Engineer: The target is a PD(D/E)XK endonuclease domain-containing protein from Pseudomonadota, possibly just one domain of it: MLDGNVAPQTRDYFAEMYVAGVLADAGWDVYFPRRDRGFDMIVSRPAEGTTIVRPVQVKGKYATDGKTNKATYGYIGRLTAFHDDMILAIPYFTSDNLAAPTLIAWMPRSAISPHTKGWKCEPAKFMGGVPKPRPGFVHFFGTPGLSAFEAQVGISLL

The starting minibinder is: DEVTIIVEDEDGEIVPVRMSRGFFGKMAALFIELAAELAQNPKKSKKALKKKFKRFQRIIMKAAKREGIPGIEVFVEYLERMFDEALELVRSQ

A model of the two together, with the target as the first chain:
């Protein structure tokens, strides 16, 4: 188990590259900006007569993050930037596989809400160390969730 | 089937790097394993961890030469900066 000796930000590099791979596999071109720009990556794909562009932040969630059934699992820390067209990618990892997430939620800006110490977005909870989407949030996960971002920017994804 | 990865270098130049989906996937998997080793061994010497990154770099550069991927060195340099940031973060704690 890695989490007892690893800073949370270090685990973000696992999540970030995995998410980049998933986006690339889904047909997005992936742009890695200078690391002081507030988003982990920017992705684009062609659409009818235009290009869809989405800034992306990645926030990995791990089975050992807040081992209770408290709202702290919804806490996603301080986000460095916001954009109406952004994707918040939340890959969920179990303690027995930190190289590949069990689930990925693809969350729109509108699903991110304030929290006392930063920001909150909780589309899933860990139940017995296994991530489980919350009722009403299943459509944010996997291919259905990511495919919703293939639409024209500026259109509500909810 | 190909992926375009666009990287901003240290001078602010925008460098597109076009590679097969398979190549990108292999490179990403190797980098993820390297990042996991850093996370598992935060007390290991900086020199030893950097040596592992250099091995990753050799593997990627050799494979990229075989496939003819112009600009891959710019992306690998970006990944090195990313790894170095993680290394400094771990050691400052």

Analyst: All structures and binding effects here are computational predictions rather than laboratory measurements.

Engineer: Say whether V3M, in the binder's first strand, raises predicted binding.

Analyst: It does, and this becomes the working design. Methionine rests against the target's Ala24, as valine does. Elsewhere, binder Glu8 gains a hydrogen bond to the backbone of target Arg34, and the first helix adjusts around target Phe14. The longer, flexible side chain may seat the binder better, though its own contacts don't show why.

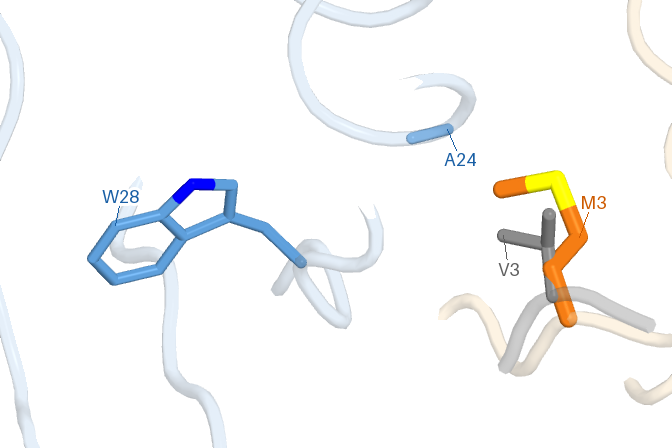
The V3M edit near target Ala24 and Trp28, with the old side chain gray, the new one orange and target residues blue. Dashes in these pictures mark polar contacts in a single prediction; the text follows the consensus of the predictions, so the two can differ.

Engineer: Will I6T/A39L/P70R let the binder engage the target more strongly?

Analyst: Yes, more strongly in the predictions, so all three carry forward. In the first strand, Thr6 keeps isoleucine's backbone hydrogen bonds to target Val30 and Phe32 and its contact with Tyr31. In the first helix, Ala39 only grazes the target, whereas leucine reaches its Arg11, Phe14 and Leu98. Loop position 70 makes no lasting contact either way. Binder Arg21 also gains bonds to target Gly27, Trp28 and Asp29. Leucine plausibly helps, but this variant cannot separate the edits.

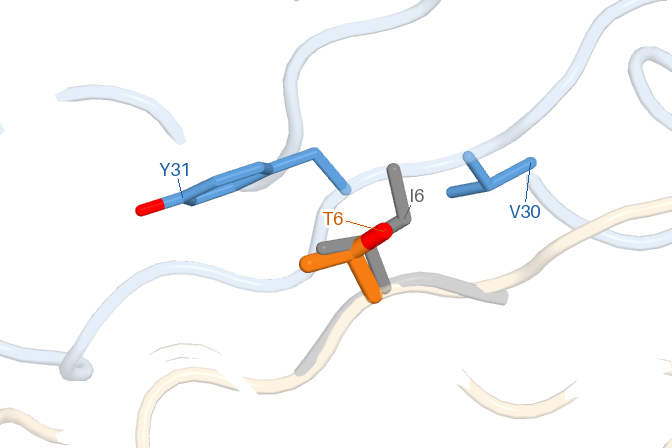
The I6T edit beside target Val30 and Tyr31.

Engineer: Does Y78H, in the third helix, make this binder stickier to the target?

Analyst: No, it is predicted to be less sticky, so tyrosine stays. Both rings lie against target Phe32 and Arg35, but only tyrosine hydrogen-bonds to the backbone of target Pro33. Histidine is probably too short to bridge that gap.

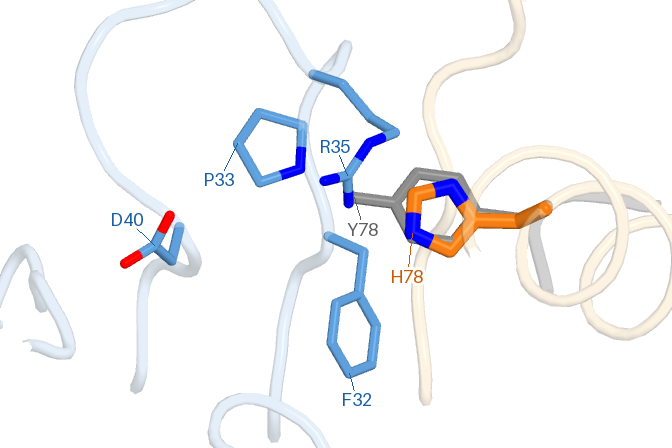
The Y78H edit with target Phe32, Pro33, Arg35 and Asp40.

Engineer: Evaluate how R21K, in the first helix, compares with the working design.

Analyst: It is predicted to underperform by a wide margin, and is dropped. Arginine hydrogen-bonds to the backbone of target Ala24, Gly27 and Trp28 and forms a salt bridge with Asp29. Lysine merely brushes target Ala24 and Asp25, and binder Thr4 loses its bonds to target Asp29 and Val30. Charge alone seems insufficient: arginine's broad guanidinium group can serve several acceptors at once, which may also anchor the nearby strand.

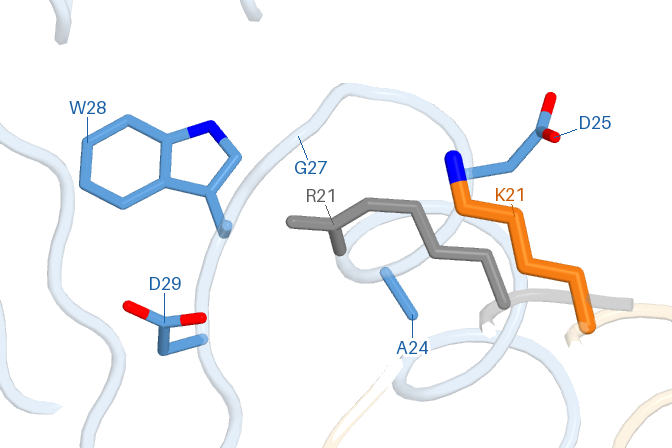
The R21K edit with target Ala24, Asp25, Gly27, Trp28 and Asp29.

Engineer: Say whether I5V, in the first strand, raises binding.

Analyst: It does in the model, and joins the working design. Valine keeps isoleucine's contact with target Phe32. Binder Tyr78 gains a hydrogen bond to target Arg35, while binder Leu39 leaves target Leu98. Both side chains are beta-branched and suit a strand, and the smaller may let its neighbours settle better.

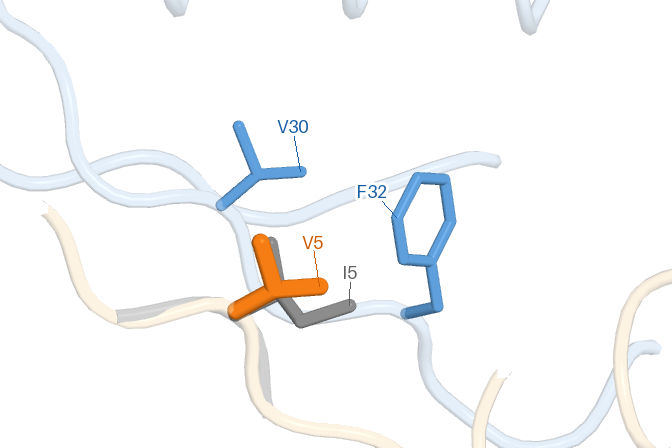
The I5V edit next to target Val30 and Phe32.

Engineer: Will L39M let the binder engage more strongly?

Analyst: No, the prediction is about as strong, so leucine remains. Here leucine touches target Val6, Thr10, Arg11 and Phe14, while methionine keeps only Arg11 and Phe14. A similarly sized nonpolar side chain apparently covers enough of the patch.

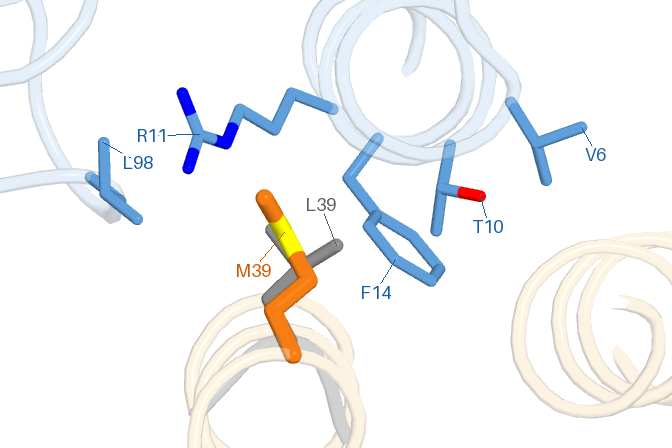
The L39M edit among target Val6, Thr10, Arg11, Phe14 and Leu98.

Engineer: Does E8R/F31I/K43A make the binder stickier?

Analyst: No, it is predicted to be far less sticky, and is discarded. In the working design, first-strand Glu8 hydrogen-bonds to target Tyr31 and Phe32 and forms a salt bridge with Arg37. First-helix Phe31 lies against target Phe14 and Met17, and loop residue Lys43 has no stable partner. The variant has no reliable modelled placement, so its contacts are unknown. Arginine could be repelled by target Arg34 and Arg37, and isoleucine could leave a cavity, but no edit can be singled out.

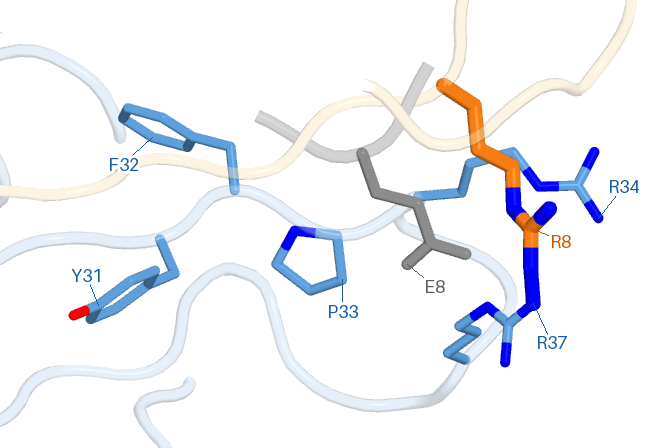
The E8R edit with target Tyr31, Phe32, Pro33, Arg34 and Arg37.

Engineer: How does E8Y compare with the working design?

Analyst: It probably underperforms, so glutamate stays. Tyrosine still touches target Pro33 and Arg34, but loses the hydrogen bonds to Tyr31 and Phe32 and the salt bridge to Arg37. This suggests that the arginine-rich target loop prefers an acidic partner to aromatic bulk.

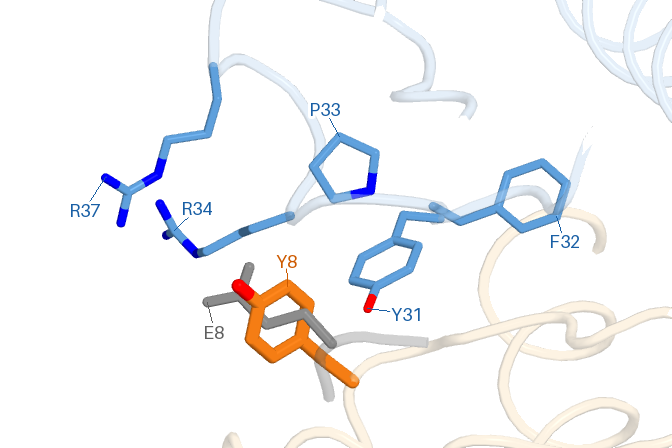
The E8Y edit with target Tyr31, Phe32, Pro33, Arg34 and Arg37.

Engineer: Say whether A36V, in the first helix, raises binding.

Analyst: It doesn't; predicted binding is flat, and alanine is kept. Alanine just skims target Ala99, while valine meets both Leu98 and Ala99. However, binder Phe31 loses target Phe14 and binder Phe75 loses target Met17, so gains and losses may cancel.

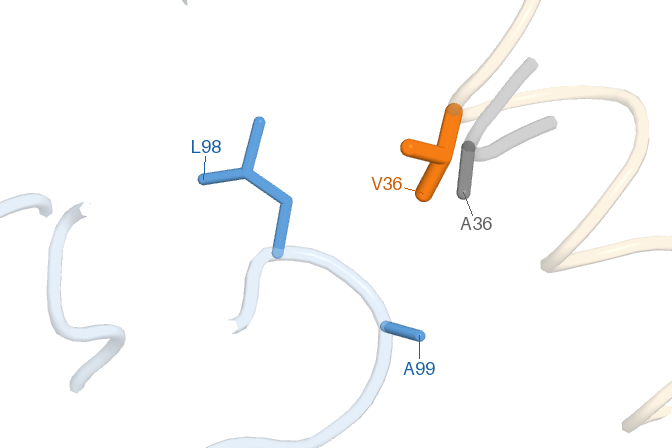
The A36V edit near target Leu98 and Ala99.

Engineer: Will L89E, in the third helix, strengthen engagement?

Analyst: Yes, the modelled binding is stronger, and the working design takes it. Leucine leans on target Tyr13. Glutamate instead reaches target Ala7 and Gln9, hydrogen-bonding to the backbone of Gln9 and Thr10 and to the Thr10 side chain. Binder Ala86 also gains a backbone bond to target Thr10. These target residues begin a helix, where free backbone NH groups welcome a carboxylate, so helix capping is a likely explanation.

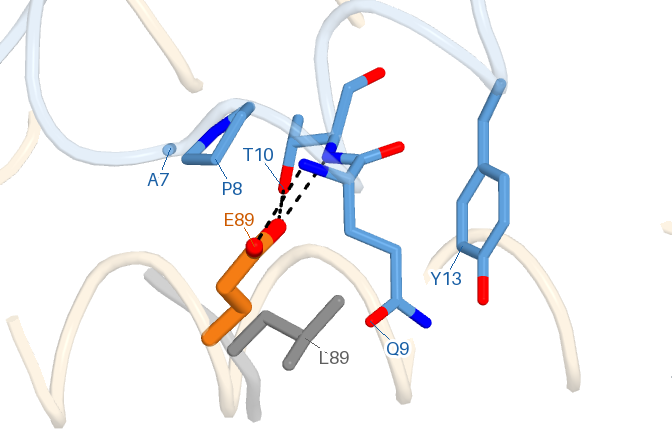
The L89E edit with target Ala7, Pro8, Gln9, Thr10 and Tyr13.

Engineer: Does L39A make the binder stickier?

Analyst: No, less sticky by prediction, so leucine is retained. Leucine now spans target Thr10, Arg11, Phe14 and Leu98, while alanine scarcely reaches Thr10 and Phe14. Binder Ala86 and Glu89 each lose a hydrogen bond to target Thr10 as well. This reversal isolates position 39 and, together with methionine's result, suggests that it needs nonpolar bulk.

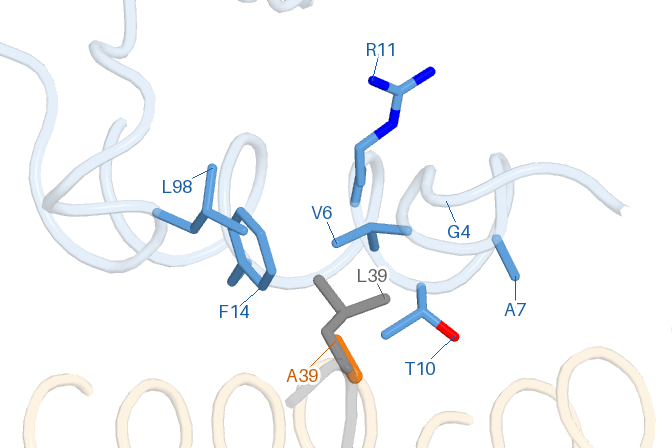
The L39A edit among target Gly4, Val6, Ala7, Thr10, Arg11, Phe14 and Leu98.

Engineer: Evaluate A86L, in the third helix, against the working design.

Analyst: It is predicted to fall far short, and is set aside. Alanine sits against target Thr10 and bonds to it through the backbone. Leucine touches target Thr10 and Tyr13 but loses that bond, and binder Glu89 loses its contact with target Ala7 and its backbone partner at Gln9. The larger side chain probably wedges the helices apart.

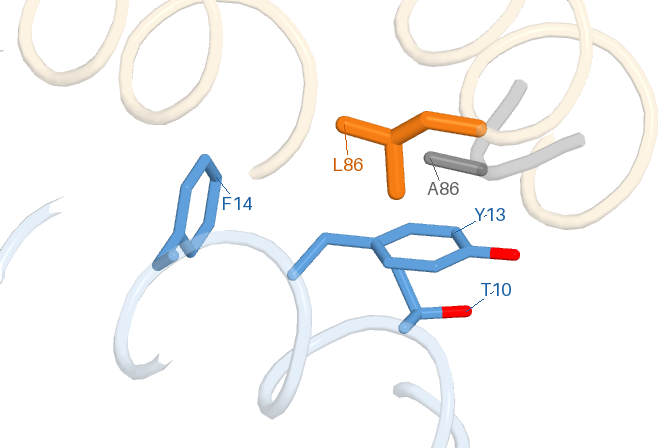
The A86L edit with target Thr10, Tyr13 and Phe14.

Engineer: Say whether A28V/A35L, both in the first helix, raises binding.

Analyst: It does, as computed, and both enter the working design. Valine keeps alanine's contact with target Met17, while Leu35 adds target Tyr13 to the existing contact with Phe14. Binder Ile32 gains target Phe14 as binder Leu39 gives it up. Larger nonpolar groups may fill the space along this target helix better, though the credit belongs to the pair.

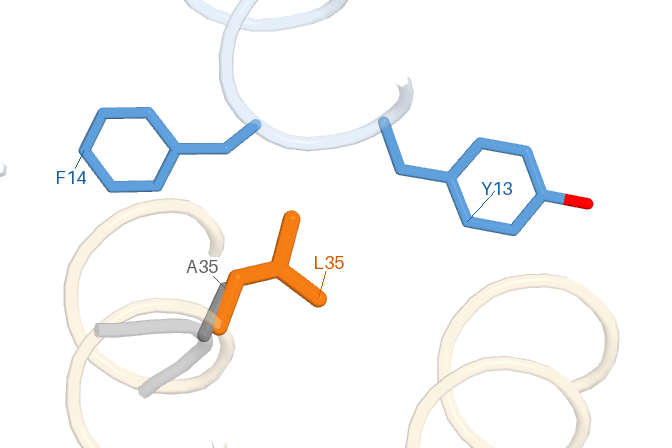
The A35L edit beside target Tyr13 and Phe14.

Engineer: Will R21K/E85F/E89I let the binder engage more strongly?

Analyst: No, much less strongly in the predictions, so none is kept. Lysine again loses arginine's bonds to target Ala24, Gly27, Trp28 and Asp29. In the third helix, Phe85 trades glutamate's hydrogen bond to target Tyr13 for contact with Gln9 and Tyr13. Ile89 touches target Gln9 but cannot cap the helix. R21K alone already brings a large predicted loss, so the cost of the other edits is unclear.

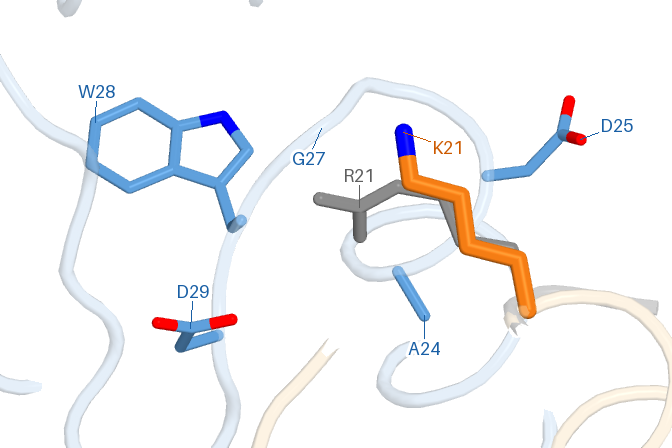
The R21K edit of this variant with target Ala24, Asp25, Gly27, Trp28 and Asp29.

Engineer: Does A36L make the binder stickier?

Analyst: No, it is predicted to be about equally sticky, and alanine stays. Alanine hardly meets target Phe14, whereas leucine rests on Phe14 and Leu98. As with valine, added contact brings no clear benefit, suggesting a tolerant position at the rim.

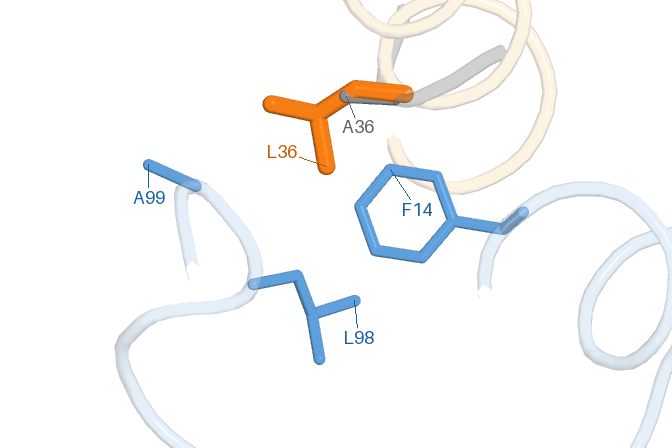
The A36L edit near target Phe14, Leu98 and Ala99.

Engineer: Evaluate how I14P, in the second strand, compares with the working design.

Analyst: It probably matches it, so isoleucine remains. Proline keeps the contact with target Tyr31. Binder Val5 gains target Val30, while binder Tyr78 loses its hydrogen bond to target Pro33. A modest nonpolar surface seems sufficient at position 14.

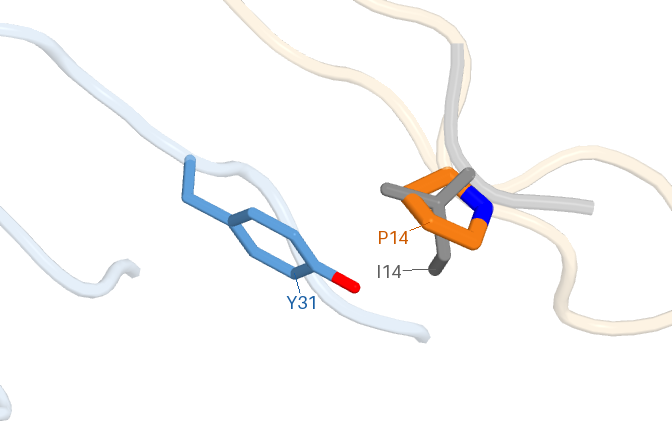
The I14P edit beside target Tyr31.

Engineer: Which design is best overall?

Analyst: The one carrying V3M/I5V/I6T/A28V/A35L/A39L/P70R/L89E, which has a confidently modelled interface and is predicted to bind far better than the start: DEMTVTVEDEDGEIVPVRMSRGFFGKMVALFIELLAELLQNPKKSKKALKKKFKRFQRIIMKAAKREGIRGIEVFVEYLERMFDEALEEVRSQ

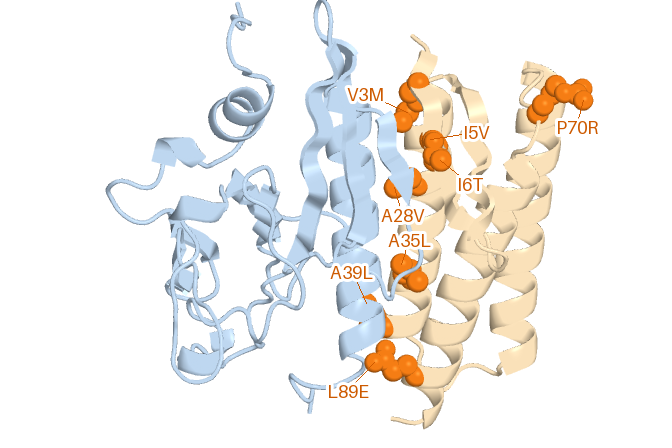
The final complex, with the target pale blue, the binder pale orange and side chains that differ from the start as orange spheres.

Engineer: What does this target want from a binder?

Analyst: The predictions favor a strand that pairs with target Val30 and Phe32 through the backbone of binder positions 4, 6 and 8, with methionine at 3 and valine at 5. They also favor nonpolar side chains along target Tyr13, Phe14 and Met17, supplied by binder positions 28, 31, 32 and 35, plus leucine or methionine at 39 near target Arg11.

Around that core, they favor precisely placed polar groups on the binder: Arg21 facing target Asp29 and the nearby backbone, Glu8 facing target Tyr31 and Arg37, Tyr78 reaching target Pro33, and Glu89 capping the target helix at Gln9 and Thr10. Binder position 86 does better small, while 14 and 36 tolerate the changes tried. The predictions argue against lysine at 21, giving up the acid at 8, histidine at 78, alanine at 39 and bulk at 86.